# Designing a minibinder against a DUF4242 domain-containing protein

The target is a DUF4242 domain-containing protein from a Dehalococcoidia bacterium.

Target sequence: MGLYKVRRVVGELAQDEVDAAALRSIWCLSDYPNVTWHHSMWDKEAGELICLYEAPNEEIIREHAEAARLPCDEVREVSFIDPQEYLHG

Starting binder: MRRRRLRRYFRRVVRYIQGKSPDAEAAIEALRELAKYSSGALRKIFLQTEEMIANRAAFAKLTPEHRQAMVRILRKKKRKLLAELD

Folding the sequences together gives this model.
């Protein structure tokens, strides 16, 4: 299991188009029980989505993207940095 | 009148997805009707949802968490569609 950043080049999208993509992604997750969607960031100016998933490997993420008909321009394993580990009272 | 009818269609869909109604055919019909009042990506959302629930075997595999996420998306689209009327 690893944490993966997925970059999707989408160009200009309306909110409904992002919601349609989210619906497809959620639907297809039923076939990938070992994949967990954490959150996504939408960079409207760059025309990109940056999605964060937990998954066994990169290939599963690419398979999910193909099934959901989502762009999958870069997949890279990352680590999360939690500010609470540094902020103490 | 149209607003009330659309709300009824949304209720049928949401109740089916939540497991509160067993009537898949009513939900499918409601989604087809909602698509008729929609265009562009909004129409695509309703047609995608119809296709998804028509696949009964795949629909049964949805977790409660995923069902709730779909409901949240659809409620957002309800508000948008109703706001675009009149």
């Amino acid at each position: 299991m690893g944490l993966y950043k997925v970059r999707r080049v989408v160009g200009e999208l309306a909110q409904d188009e992002v919601d349609a993509a989210a619906l497809r992604s959620i639907w297809c997750l039923s076939d990938y029980p070992n994949v967990t969607w954490h959150h996504s960031m939408w960079d409207k100016e760059a025309g990109e989505l940056i999605c964060l998933y937990e998954a066994p490997n990169e290939e599963i993420i690419r398979e999910h993207a193909e099934a959901a008909r989502l762009p999958c321009d870069e997949v890279r394993e990352v680590s999360f940095i939690d500010p609470q580990e540094y902020l103490h009272g | 009148m149209r607003r009330r009818r659309l709300r009824r269609y949304f209720r049928r869909v949401v109740r089916y997805i939540q497991g509160k109604s067993p009537d898949a055919e009513a939900a499918i019909e409601a989604l087809r009707e909602l698509a008729k009042y929609s265009s562009g990506a909004l129409r695509k959302i309703f047609l995608q949802t119809e296709e998804m629930i028509a696949n009964r075997a795949a629909f049964a595999k949805l977790t409660p968490e995923h069902r709730q996420a779909m409901v949240r998306i659809l409620r957002k689209k309800k508000r948008k569609l109703l706001a675009e009327l009149d």

Nothing here was measured in a binding experiment: all structures and outcomes are computed predictions.

## Helices 3 and 5 of the binder

What happens when the binder takes E51S in helix 3 and H66Q in helix 5? Predicted binding is reduced, and the parent, the best design so far, remains the starting sequence. In it, Glu51 has no steady contact with the target, while His66 rests against the target's Ile26 and Leu29. The new design cannot be placed on the target with confidence, so its contacts cannot be read and neither substitution can be singled out.

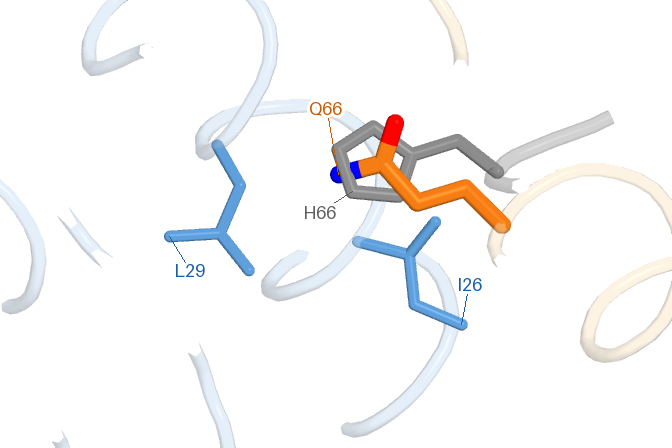
H66Q near the target's Ile26 and Leu29, with the old side chain in gray, the new one in orange and target residues in blue. In every panel, a dashed line is a polar contact in that particular model; a bond that most other predictions lack is treated as absent in the text.

How does M52Y in helix 3 fare together with H66V? Predicted binding is essentially unchanged, and the parent stays. Met52 lies across the target's Leu23, Arg24 and Trp27; Tyr52 keeps Leu23 and Trp27 but loses Arg24. The smaller Val66 reaches the target's Ile26 but not Leu29. Elsewhere, the binder's Gln48 loses its hydrogen bond to Arg24, and its Lys76 settles against the target's Asp19. Both new side chains offer nonpolar surface to nonpolar partners, which may be why the pair is tolerated.

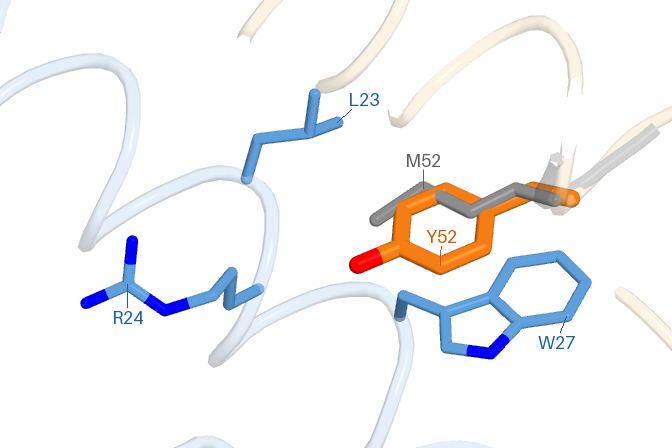
M52Y beside the target's Leu23, Arg24 and Trp27.

What about A41P and I45T, a turn apart in helix 3? The modelled interaction gets weaker, no reliable arrangement of the complex emerges, and both are dropped. In the parent, Ala41 sits against the target's Asp16 and Glu17, and Ile45 covers Asp16, Asp19 and Ala20. Proline lacks the backbone hydrogen a helix normally uses, and threonine is smaller and more polar than isoleucine. Either could unsettle this stretch.

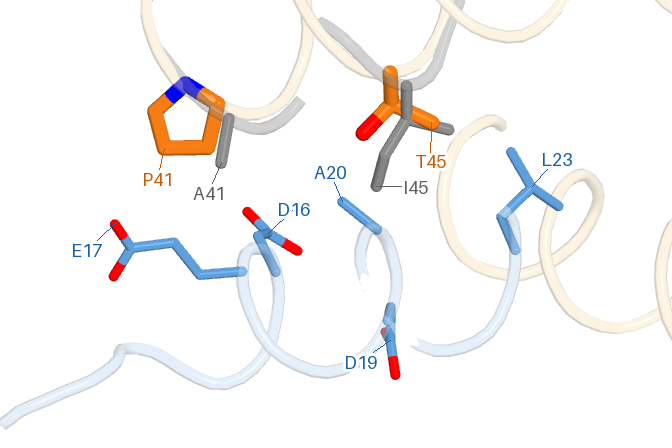
I45T and A41P opposite the target's Asp16, Glu17, Asp19, Ala20 and Leu23.

## Around the target's Trp27 and Ile26

What comes of L42M in helix 3 with A58G in helix 4? Predicted binding is improved, and this design becomes the parent. Met42, like the leucine before it, only grazes the target's Asp16. Ala58 lay against the target's Trp27, whereas Gly58 just brushes Trp27 and Ser30, and the binder's Asn55, in a loop, now meets the tryptophan. Removing a methyl group may let the binder settle differently around that large ring, but the contacts do not show which substitution matters.

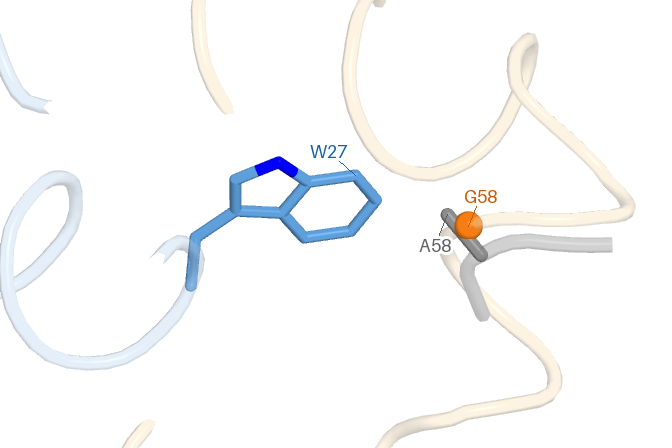
A58G next to the target's Trp27.

What does H66Q do on its own? It weakens the modelled interaction and is not kept. Gln66 still touches the target's Ile26 but no longer Leu29, and the binder's Ala69 also loses Ile26. A flexible polar amide probably covers this hydrophobic patch less well than histidine's flat ring. Valine also lost Leu29, with no net cost alongside M52Y, so the character of the side chain may matter as well as its reach.

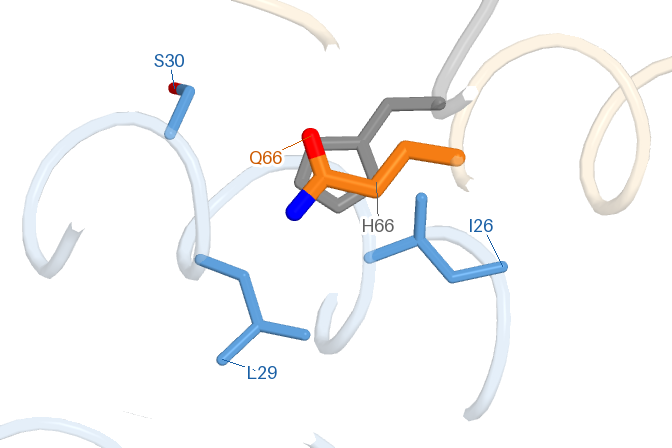
H66Q with the target's Ile26, Leu29 and Ser30.

Suppose the binder takes M42T and G58Y: which way does it go? Predicted binding is reduced, so Met42 and Gly58 stay. Thr42 remains at the fringe of the target's Asp16. Tyr58 lies against the target's Trp27 and Asp31 and hydrogen-bonds to the latter, and the binder's Lys77 moves closer to Asp16. Helix 3, however, loses ground: Ala41 parts from the target's Glu17, Ile45 from Asp19, and Gln48 no longer hydrogen-bonds to Arg24. The bulky ring may shift the binder, or threonine may disturb the helix. New contacts in one place can come with losses in another.

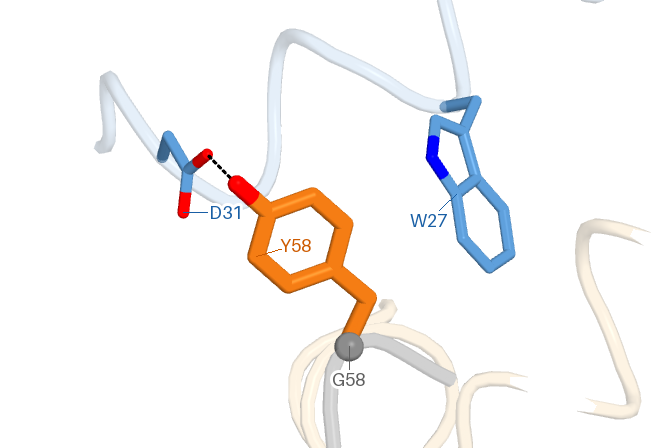
G58Y beside the target's Trp27 and Asp31.

## Facing the target's arginines and aspartates

How much difference does Q48E, in helix 3, make? The modelled interaction gets much stronger, and Glu48 is carried into the new parent. Gln48 lay against the target's Arg24 and hydrogen-bonded both to it and to the backbone of Ala20. Glu48 gives up those bonds, stays against Arg24, and forms a salt bridge with Arg69 in a target loop. Glutamate is nearly the same shape as glutamine, so the gain most likely comes from placing a negative charge near these arginines.

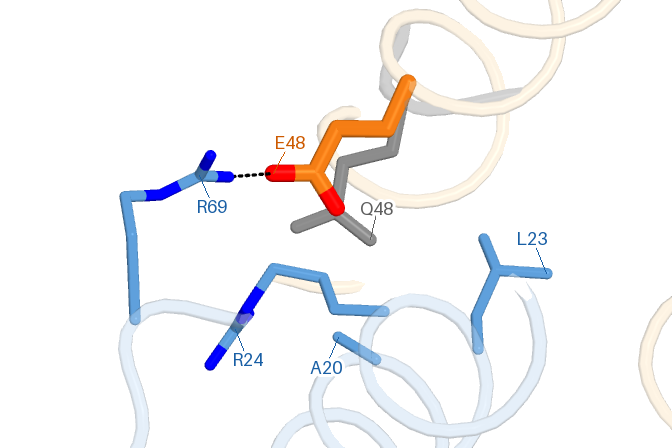
Q48E among the target's Ala20, Leu23, Arg24 and Arg69.

And K77N, in helix 5? Predicted binding falls sharply, and the parent is retained. Lys77 forms salt bridges with the target's Asp16 and Asp19 and lies along Asp19. The shorter, neutral Asn77 offers only a hydrogen bond to Asp19. The binder's Lys80 also loses its packing against Asp16, and Ala69 leaves the target's Ile26. A new salt bridge from Glu48 to the target's Arg24 and a contact from Ile73 to Asp19 do not compensate. This acidic patch appears to need a long, positive side chain.

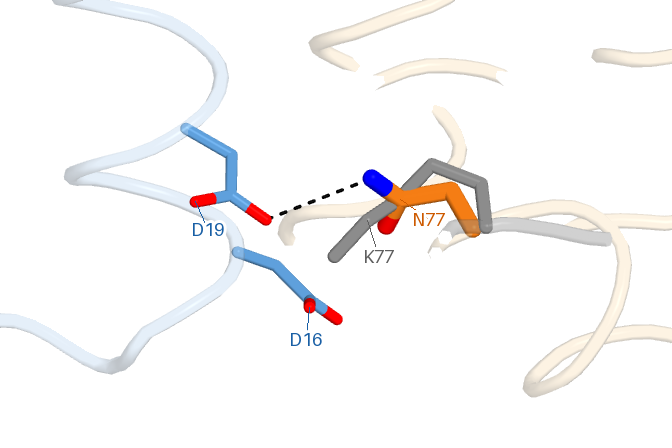
K77N facing the target's Asp16 and Asp19.

What if the substitution there is K77Q, accompanied by E51S? The modelled interaction is much weaker, and neither is adopted. The binder's position 51 has no steady target contact as glutamate or serine. Gln77 is longer than asparagine, yet it only skims the target's Asp16 and Asp19, and the salt bridges are gone. E51S may contribute, but the resemblance to K77N points toward the missing charge.

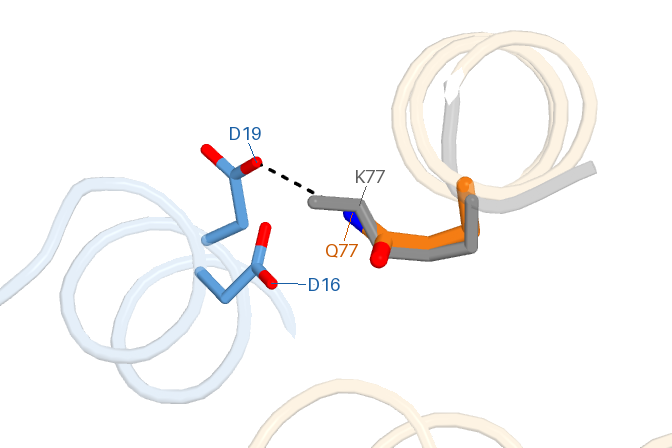
K77Q facing the target's Asp16 and Asp19.

Where does N55D, in the loop before helix 4, lead when paired with H66Q? Predicted binding is about the same, and the parent stands. Asp55 rests on the target's Trp27 as asparagine did, while Gln66 keeps Ile26 and loses Leu29. Since H66Q alone was unfavorable in an earlier parent, Asp55 may be offsetting it, although the contacts do not show how.

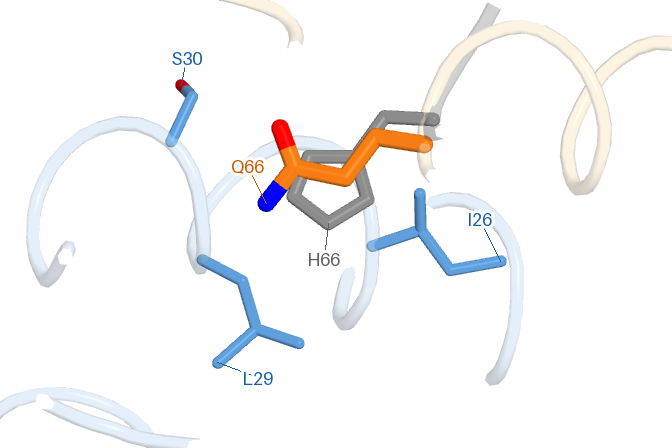
H66Q near the target's Ile26, Leu29 and Ser30.

What follows from E48Q together with K80E in helix 5? A large reduction in predicted binding, so both are discarded. Gln48 recovers its hydrogen bonds to the target's Ala20 backbone and Arg24 but loses the salt bridge to Arg69. Lys80 had packed against the target's Asp16 and paired with its charge; Glu80 instead puts a negative charge near Asp16 and Asp19. The binder's Ile45 gains contact with Asp16. Undoing a favorable substitution and introducing repulsion probably both cost something, in unknown shares.

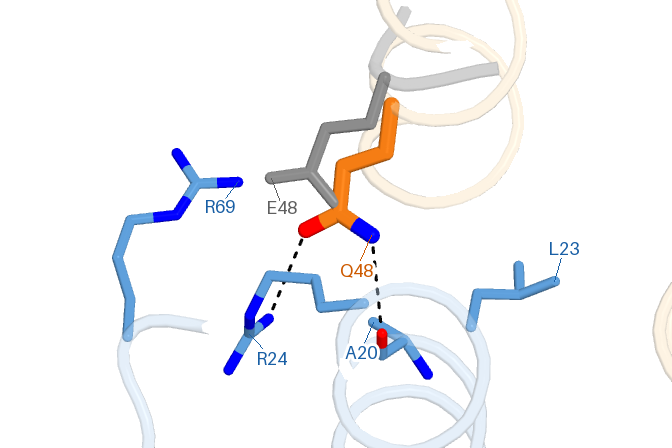
E48Q among the target's Ala20, Leu23, Arg24 and Arg69.

How does the binder respond to K80F alone? The modelled interaction gets far weaker, and Lys80 stays. Phe80 makes no steady contact with the target, so both the packing and the salt bridge with its Asp16 disappear. The binder's Lys44 also ends up near the target's similarly charged Arg24. Phenylalanine brings no repelling charge, which suggests that losing lysine's attraction is costly in itself.

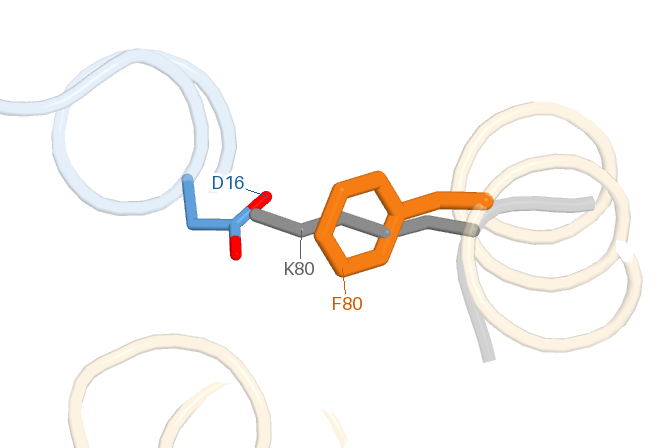
K80F near the target's Asp16.

## The margins of the interface and helix 5

What is the effect of K44E in helix 3 combined with N55D? Predicted binding is improved, and both pass into the new parent. The direct contacts do not explain it: position 44 has no steady target partner before or after, and Asp55 meets the target's Trp27 as Asn55 did. Both substitutions make the binder more negative, which could suit the region around the target's Arg24 over a longer range. Neither is tested alone, so the credit belongs to the pair.

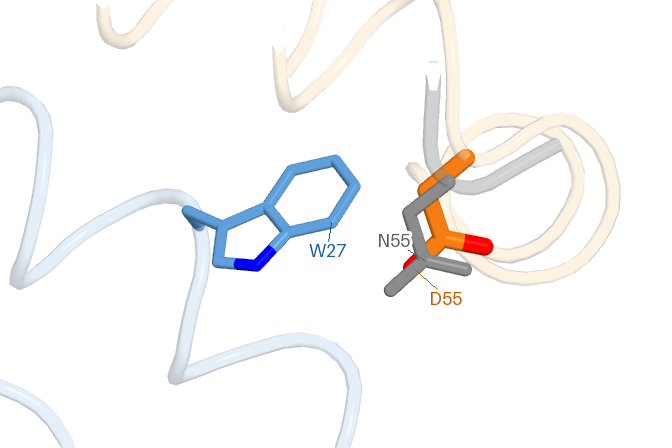
N55D against the target's Trp27.

How do H66Q and K80F fare in this parent? The modelled interaction gets weaker, and they are left behind. Gln66 holds the target's Ile26 without Leu29, and Phe80 again finds no steady partner in place of the salt bridge to Asp16. Each was unfavorable alone in an earlier parent, so both plausibly contribute.

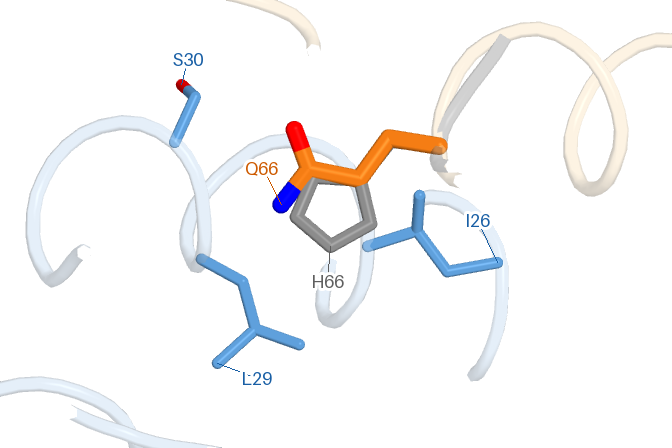
H66Q alongside the target's Ile26, Leu29 and Ser30.

What does M1S, at the binder's N-terminus, change? Predicted binding is effectively unchanged, and the parent keeps Met1. Neither methionine nor serine makes steady contact with the target, so there is little at the interface to gain or lose.

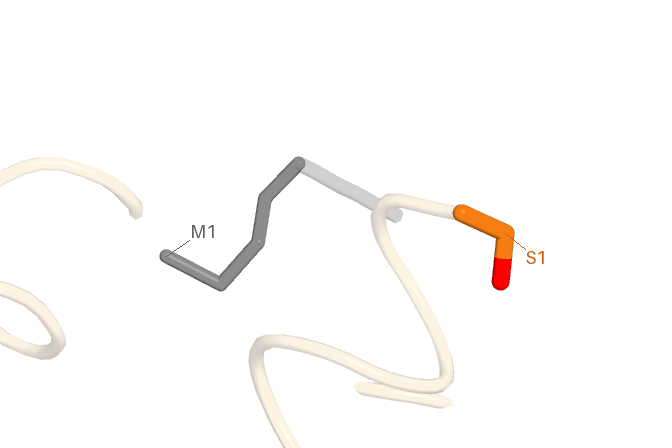
M1S, with the old binder laid onto the new pose and no target residue close enough to draw.

What results from pairing H66Q with K77Q? Predicted binding is reduced, and the parent is kept. Gln66 loses the target's Leu29, and Gln77 trades the salt bridges to Asp16 and Asp19 for glancing contact. The binder's Ala69 also comes away from the target's Ile26, and Lys76 from Gln15. Helix 5 seems to loosen along both its hydrophobic and its charged stretch.

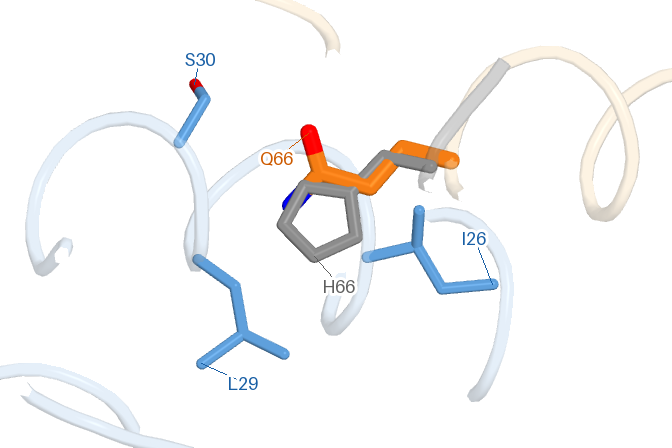
H66Q by the target's Ile26, Leu29 and Ser30.

And what about M42L with G58S? The modelled interaction weakens, so neither is taken up. In this parent Met42 sits against the target's Asp16, which Leu42 hardly reaches. Ser58 makes fuller contact with the target's Trp27 than glycine does. Alanine, tyrosine and serine at 58 all touch that ring more than glycine and all belong to designs predicted to bind less well. Position 42 changes in every one of those comparisons, however, so the preference could lie at either site.

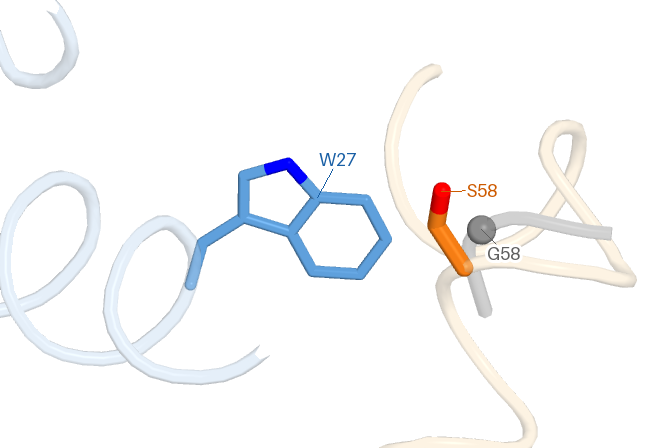
G58S next to the target's Trp27.

## What this target wants from a binder

The best design overall carries L42M, K44E, Q48E, N55D and A58G. Its interface is modelled with confidence, and its predicted binding is far stronger than that of the starting binder.

Final binder: MRRRRLRRYFRRVVRYIQGKSPDAEAAIEALRELAKYSSGAMREIFLETEEMIADRAGFAKLTPEHRQAMVRILRKKKRKLLAELD

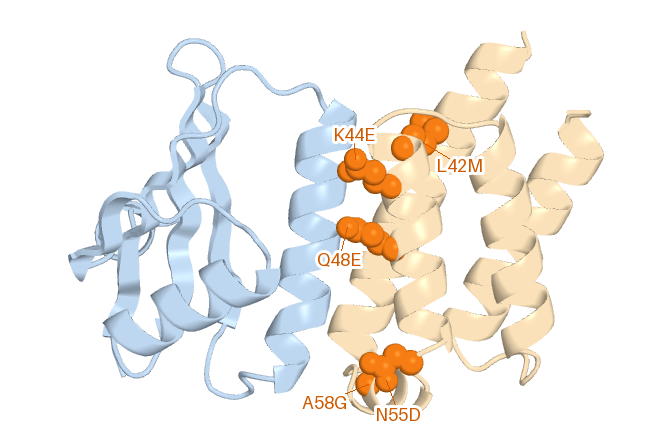
The final complex, with the target in pale blue, the binder in pale orange and side chains that differ from the start as orange spheres.

The predictions most clearly favor matching the target's charges. They favor glutamate at binder position 48, against the target's Arg24 and paired with Arg69, and lysines at 77 and 80, facing its Asp16 and Asp19. The binder's Lys76 and Lys61 add salt bridges to the target's Asp19 and Asp31, though neither was varied.

Between these charged sites, the models cover the target's Leu23 and Trp27 with the binder's Met52, Phe59, Leu62, Met70 and Ile73. Of these, only 52 was varied, and it accepts tyrosine alongside Val66. Over the target's Ile26 and Leu29, the predictions favor histidine at 66 above glutamine. They also favor Met42 with Gly58, and Glu44 with Asp55, each supported only as a pair.

The predictions argue against neutral amides at 77, an acidic or aromatic residue at 80, and proline at 41 combined with threonine at 45, where alanine and isoleucine fit closely against the target. They also caution against choosing a side chain simply because it touches more of the target: here, well-placed charge appears to count for more than added contact.